Substitutions in a minibinder against PilZ

The target is the bacterial pilus assembly protein PilZ.

Target sequence: MTTTSGIVQHNIPDKATLYASYMPFLKNGGMFLPGQTRLRMGQEIFLVLSMMSNPEKARVAAKVVWMTPAGAQGGRPAGVGVQFLEADNGMTRSKIENYLAGSLHSEQRTYTI

Starting binder sequence: MSAAARRRHRRFKRRLERLFAGDPGPEIVVTDTGEPNIFRFTVDVLGRVTYGVVELIDGDDAQ

Backbone model:
Amino acid sequence: MTTTSGIVQHNIPDKATLYASYMPFLKNGGMFLPGQTRLRMGQEIFLVLSMMSNPEKARVAAKVVWMTPAGAQGGRPAGVGVQFLEADNGMTRSKIENYLAGSLHSEQRTYTI
Amino acid sequence: MSAAARRRHRRFKRRLERLFAGDPGPEIVVTDTGEPNIFRFTVDVLGRVTYGVVELIDGDDAQ
């Protein structure tokens, strides 16, 4: 994961990781970023998201809304969850949900809820 | 708070309870922020605190 002046680059290598990271319960959708230790609650970032083998990256403004500490119960990784902001008009949410088609109704555990 | 907002609050809290179920169990606080669908939460397990301020999607989103 690479950060430059409020830009956060994040790569998701497979569908299982995308499912675990996605936060569908947030308005406009959201995503958990494991290993992020420098972001603060409420901080706005510009997320550049690479998903699987797709060469086209998703670019979305987001805000930190969730903090998971080191050593969290259930083996969950430390990191932050971000909510995609309204300016994205649901584009990033739609891309993620298209990748996860058929899996969105799963009750399998994620990094969040 | 509207009936829909109370249902979303309860549903969110139940999901946190399931996520952090264990021994010892979690201490969970979910606080209404005064804005509809925006909730502040903390989950404390032996001093390890997960927390946030989340705006939940309208309608029937999570089970």

All structures are predicted, and each effect on binding is a model's judgement of the interface, not a measurement.

1. The first mutant makes Phe20Tyr, Ile28Val and Leu56Tyr in the starting binder, the initial reference. Phe20 grazes target Gln73, Leu56 grazes target Phe25 and Lys27, and Ile28 has no lasting contact. Predicted binding is improved, and this becomes the reference. Tyr20, on the helix, rests against target Gln73, Arg76 and Ile113, and Tyr56, in a loop, against target Phe25. Added packing may help, but no single substitution can be credited.

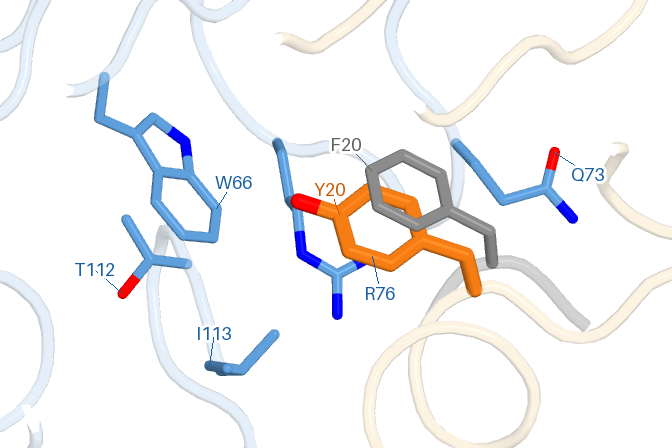
Binder Phe20Tyr, with the old side chain gray, the new one orange, and target Trp66, Gln73, Arg76 and Ile113 blue. Here and below, any dashes link polar atoms that lie close in one sampled model; the description keeps to bonds found in a majority of the models.

2. Thr50Leu, Glu55Trp and Tyr56Leu come together. On the binder's third strand, Thr50 touches target Trp66 and Glu55 forms a salt bridge with target Lys27; binder Tyr56 touches target Phe25. Computed binding goes down. Leu50 reaches target Trp66 and Thr68, Trp55 loses the salt bridge, and Leu56 makes only glancing contacts. Their effects cannot be separated here.

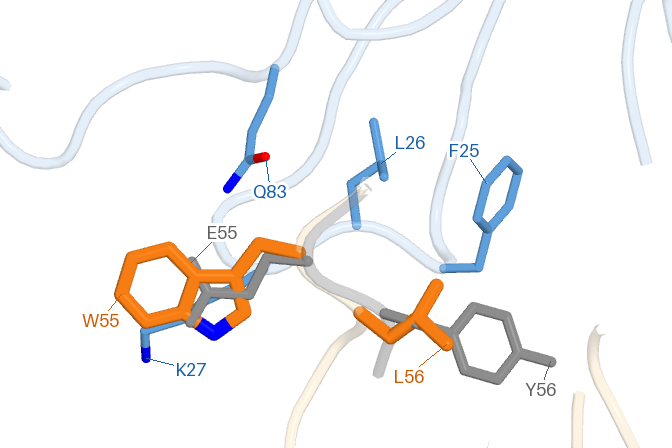
Binder Glu55Trp and Tyr56Leu with target Phe25, Leu26 and Lys27.

3. Glu55Trp alone replaces the charged partner of target Lys27. Predicted binding is essentially unchanged, and the reference keeps Glu55. Tryptophan preserves the packing and backbone hydrogen bond with that lysine, suggesting that the salt bridge is dispensable.

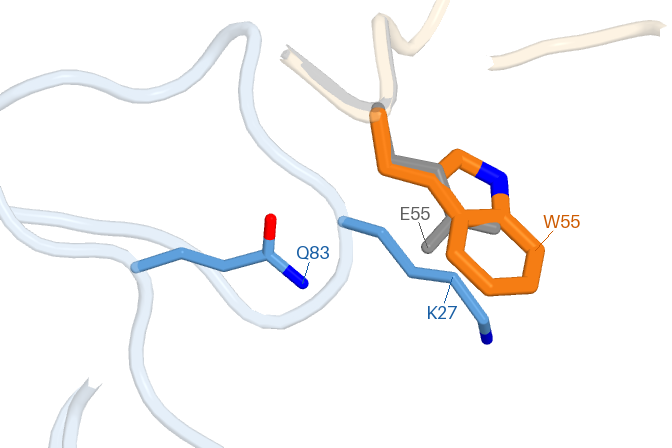
Binder Glu55Trp with target Lys27 and Gln83.

4. Phe12Asn and Leu19Val alter helix residues that touch target Ile113; the backbone of Leu19 also bonds to target Arg76. The mutant is expected to be a much weaker binder and cannot be placed reliably on PilZ. Both substitutions remove nonpolar surface, which plausibly loosens the helix's hold.

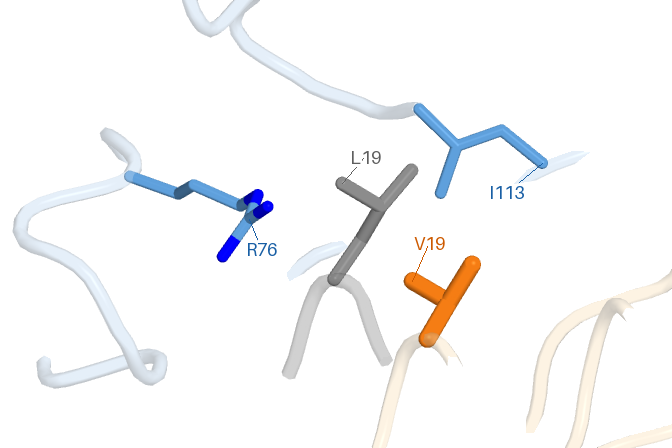
Binder Leu19Val, overlaid on the reference pose, with target Arg76 and Ile113.

5. Phe41Ile changes a second-strand residue lying against target Trp66. Predicted binding is reduced. Ile41 still touches the tryptophan, but contacts shift elsewhere, and binder Tyr51 stops packing against target Met67. A flat aromatic ring probably suits the indole better than a branched side chain does.

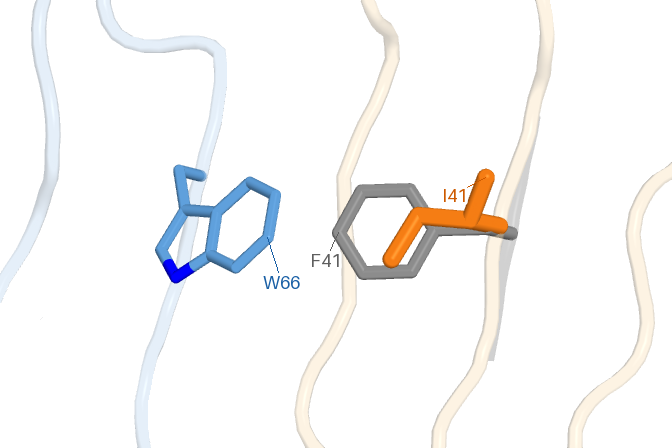
Binder Phe41Ile with target Trp66.

6. This mutant combines Arg15Pro, Arg48Met and Glu55Asp. Arg15 hydrogen-bonds to the backbone of target Ile113, Arg48 skims the target loop from Pro69 to Gly71, and Glu55 pairs with target Lys27. Computed binding goes down. Met48 touches target Gly71, but the Arg15 hydrogen bond and the salt bridge disappear. Proline may also strain the helix, though its effect is not isolated.

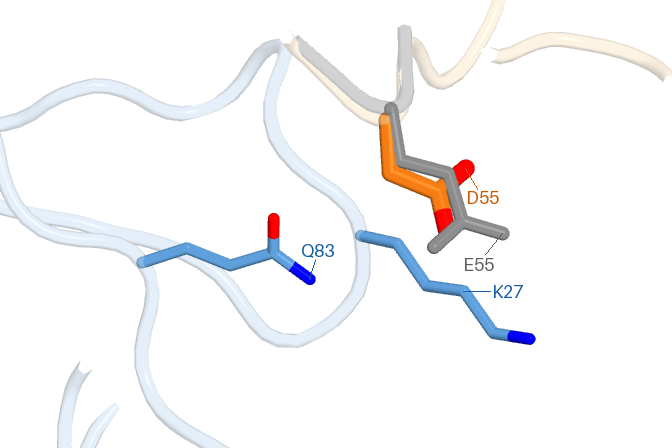
Binder Glu55Asp with target Lys27 and Gln83.

7. Leu19His changes a residue contacting target Arg76 and Ile113, and Asp60Phe a loop residue with no regular partner. The mutant is expected to be a stronger binder and becomes the reference. His19 keeps the leucine's contacts, while Phe60 settles against target Pro24 and Phe25. That new nonpolar contact is a plausible explanation, although histidine may contribute.

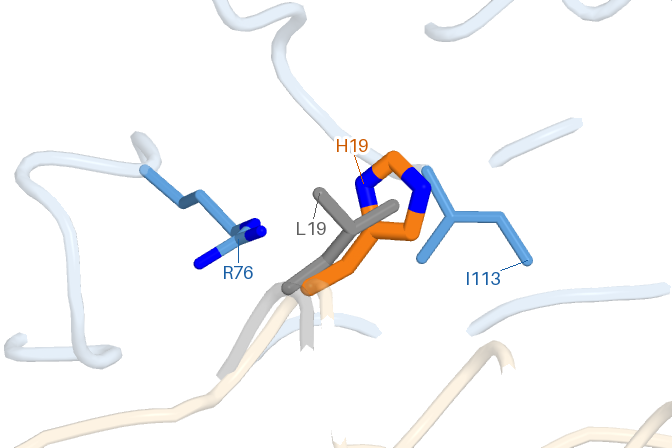
Binder Leu19His with target Arg76 and Ile113.

8. Gly22His and Glu55Phe replace a loop glycine that brushes target Gln73 and the partner of target Lys27. Predicted binding is greatly reduced. The binder shifts: Phe55 meets target Trp66, His22 finds no stable contact, and hydrogen bonds to target Gln73 and Ile113 are lost. Since position 55 tolerates tryptophan, losing the flexible glycine may be the problem, but this is untested.

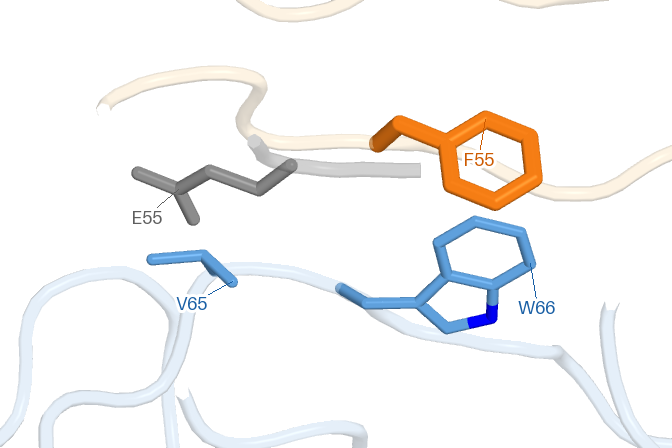
Binder Glu55Phe with target Val65 and Trp66, the reference overlaid on the mutant's pose.

9. Next come His19Phe and Tyr51Ile. His19 contacts target Arg76 and Ile113, while Tyr51, on the third strand, lies against target Met41 and Met67. Computed binding stays about level, and neither substitution is kept. Phe19 adds packing against target Arg76, Tyr111 and Thr112, and Ile51 retains both methionine contacts. Losses elsewhere, including binder Tyr20's contact with target Ile113, may offset any gain.

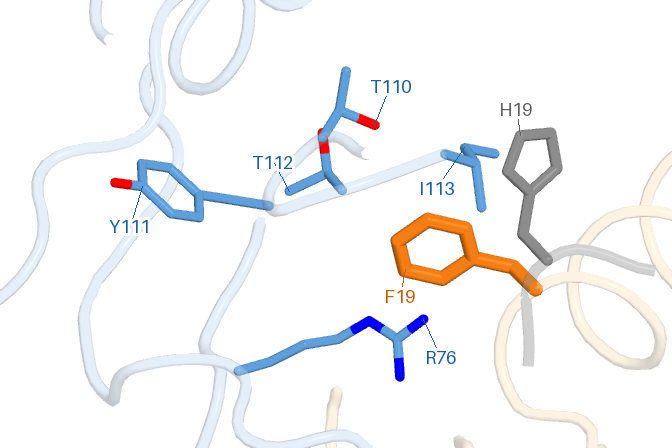
Binder His19Phe with target Arg76, Tyr111, Thr112 and Ile113.

10. Phe41Tyr, Glu55Ala and Tyr56Arg change residues touching target Trp66, Lys27 and Phe25, respectively. Computed binding goes down sharply, leaving no trustworthy model of the complex. Added polarity beside the target's aromatic rings could be costly, but there are no contacts to confirm this.

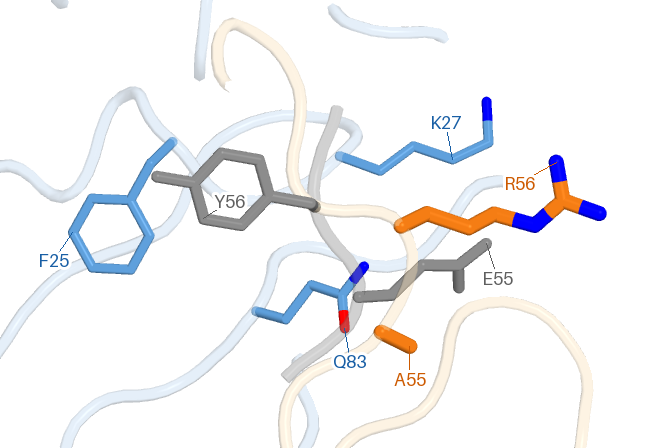
Binder Glu55Ala and Tyr56Arg with target Phe25, Lys27 and Gln83.

11. His19Trp is paired with Ile57Glu. His19 contacts target Arg76 and Ile113; Ile57, in the loop after the third strand, touches target Phe25 and Lys27. The mutant is expected to be a weaker binder. Trp19 extends to target Gln108 and Arg109. Glu57 gains a salt bridge with target Arg93 but stops packing against target Phe25. Either tryptophan's bulk or a charge beside that nonpolar patch might outweigh the new contacts.

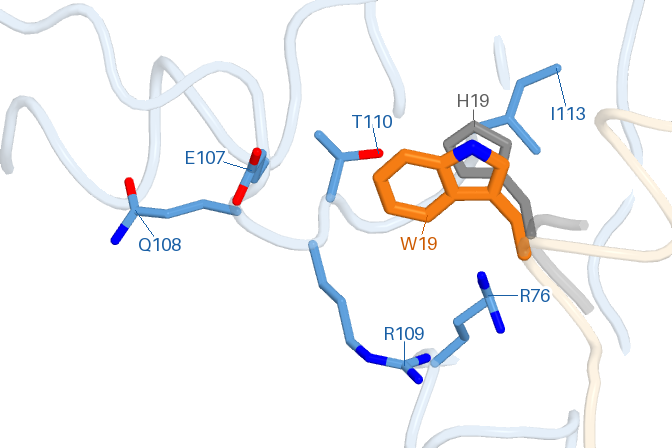
Binder His19Trp with target Arg76, Gln108, Arg109 and Ile113.

12. Arg48Tyr, Gly52Trp and Val54Trp all lie on the third strand. Arg48 contacts target Ala70 and Gly71, Gly52 sits close to target Met41, Val65 and Trp66, and Val54 nestles against target Leu26, Val65 and Trp66. Predicted binding is greatly reduced, and the binder's placement becomes uncertain. This strand pairs with the target's backbone, probably leaving too little room for two tryptophans.

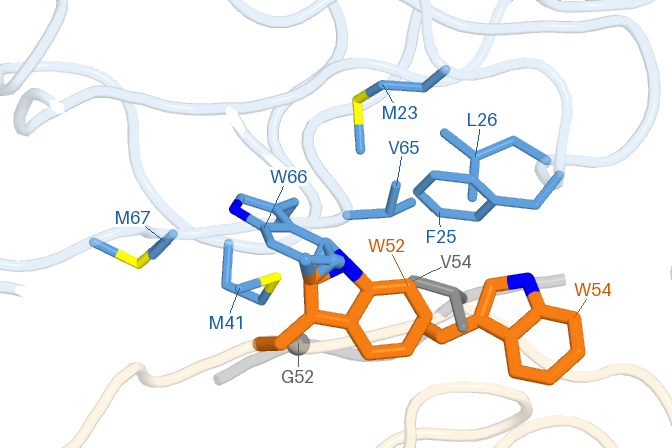
Binder Val54Trp and Gly52Trp with target Leu26, Met41, Val65 and Trp66.

13. In this mutant, Tyr20Gln and Val45Gln accompany Glu55Asp. Tyr20 lies against target Arg76 and Ile113, second-strand Val45 against target Gln73, and Glu55 against target Lys27. Computed binding goes down steeply, and no dependable pose emerges. Swapping two packing residues for polar glutamines may undermine the interface, though aspartate could share the blame.

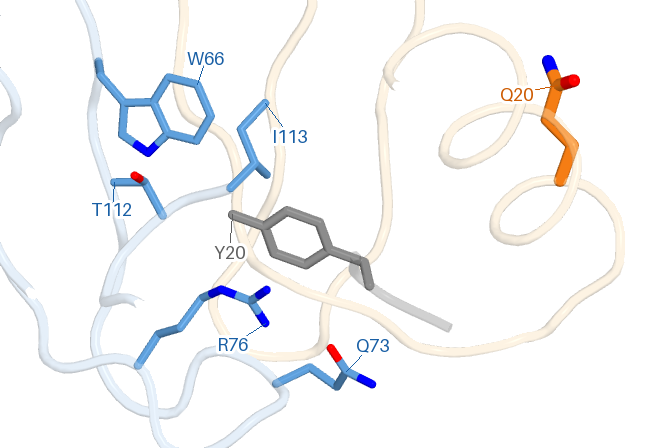
Binder Tyr20Gln, overlaid on the reference pose, with target Gln73, Arg76 and Ile113.

14. The substitutions here are Arg15Met, Ala21Leu and Val54Ser. Arg15 contacts target Phe25 and Ile113, the backbone of Ala21 bonds to target Gln73, and Val54 touches target Leu26, Val65 and Trp66. Predicted binding is reduced. Leu21 keeps its backbone bond, but Met15 loses the hydrogen bond to target Ile113, and Ser54 touches only target Val65. Either loss could matter; serine seems poorly matched to such nonpolar surroundings.

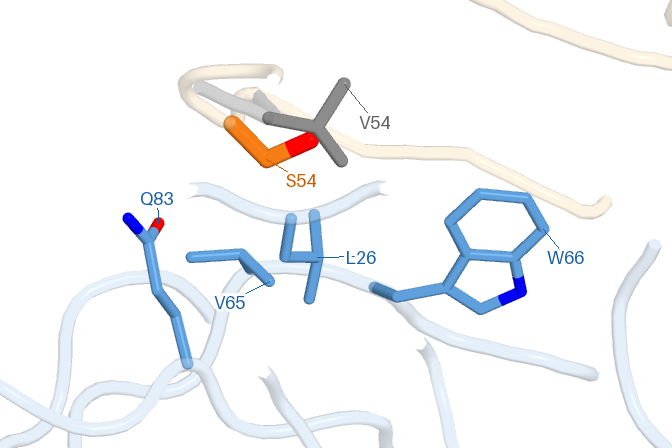
Binder Val54Ser with target Leu26, Val65 and Trp66.

15. Tyr56Leu alone restores the starting residue where tyrosine rests against target Phe25. Computed binding goes up, making this the reference. Leu56 only brushes target Phe25 and Lys27, while binder Ile57 gains target Leu26 and binder Phe60 loses target Pro24. The loop may sit more comfortably, but the contacts do not clearly explain the gain. In hindsight, Thr50Leu is the likeliest liability in mutant 2, although the background differs.

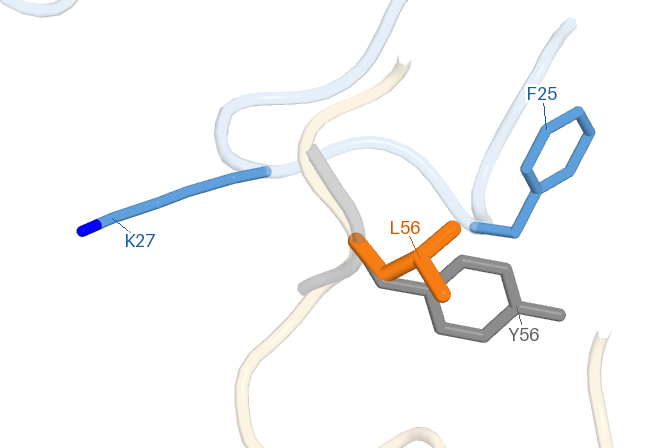
Binder Tyr56Leu with target Phe25 and Lys27.

16. Ile57Ala shortens a side chain touching target Phe25 and Leu26. Predicted binding is about unchanged, so Ile57 stays. Alanine keeps the packing and backbone bond with target Phe25, which may be what this position chiefly supplies. Binder Glu55 loses its salt bridge, again without evident cost.

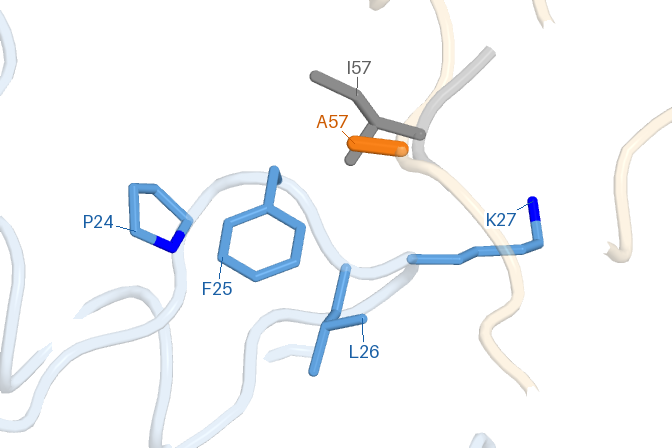
Binder Ile57Ala with target Pro24, Phe25, Leu26 and Lys27.

17. Phe12Glu, Ala21Gly and Phe41Asn change residues contacting target Ile113, Gln73 and Trp66, respectively. The mutant is expected to be a far weaker binder, with no reliable bound arrangement. Replacing two aromatic rings with polar groups probably removes important packing, and glycine may loosen the loop.

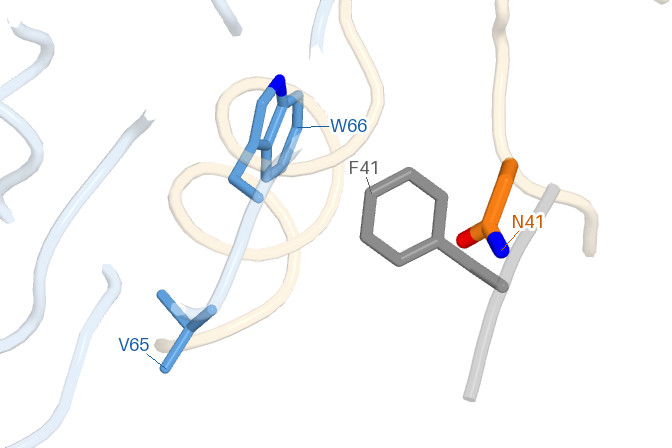
Binder Phe41Asn, overlaid on the reference pose, with target Val65 and Trp66.

The best design is mutant 15, which carries Leu19His, Phe20Tyr, Ile28Val and Asp60Phe. It is expected to be a much stronger binder than the starting design, and its interface is modelled with confidence.

Final binder sequence: MSAAARRRHRRFKRRLERHYAGDPGPEVVVTDTGEPNIFRFTVDVLGRVTYGVVELIDGFDAQ

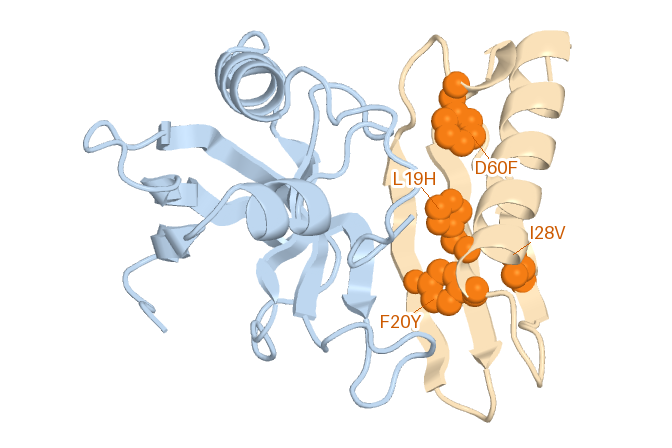
The final complex, with PilZ pale blue, the binder pale orange, and side chains that differ from the start as orange spheres.

The predictions favor a binder whose third strand and following loop pair with the PilZ backbone, joining binder positions 51, 53, 55 and 57 to target Met67, Val65, Lys27 and Phe25. Side chains at 51, 55 and 57 have some latitude, and the salt bridge to target Lys27 appears optional. Around target Trp66, the preferred binder residues are an aromatic Phe41, a small Thr50 and Gly52, and a compact, nonpolar Val54.

On the helix, the favored design surrounds target Ile113 with binder Phe12, Arg15, Leu16, His19 and Tyr20, combining packing with the arginine's hydrogen bond. Near target Phe25, it has an aromatic ring at binder position 60 and leucine in preference to tyrosine at 56. The predictions disfavor polar replacements at binder positions 12, 41 and 54, glutamines at 20 and 45, tryptophans at 52 and 54, and proline in the helix. These warnings come from combined substitutions, so they are less certain than the isolated preferences for Phe41 over isoleucine and Leu56 over tyrosine.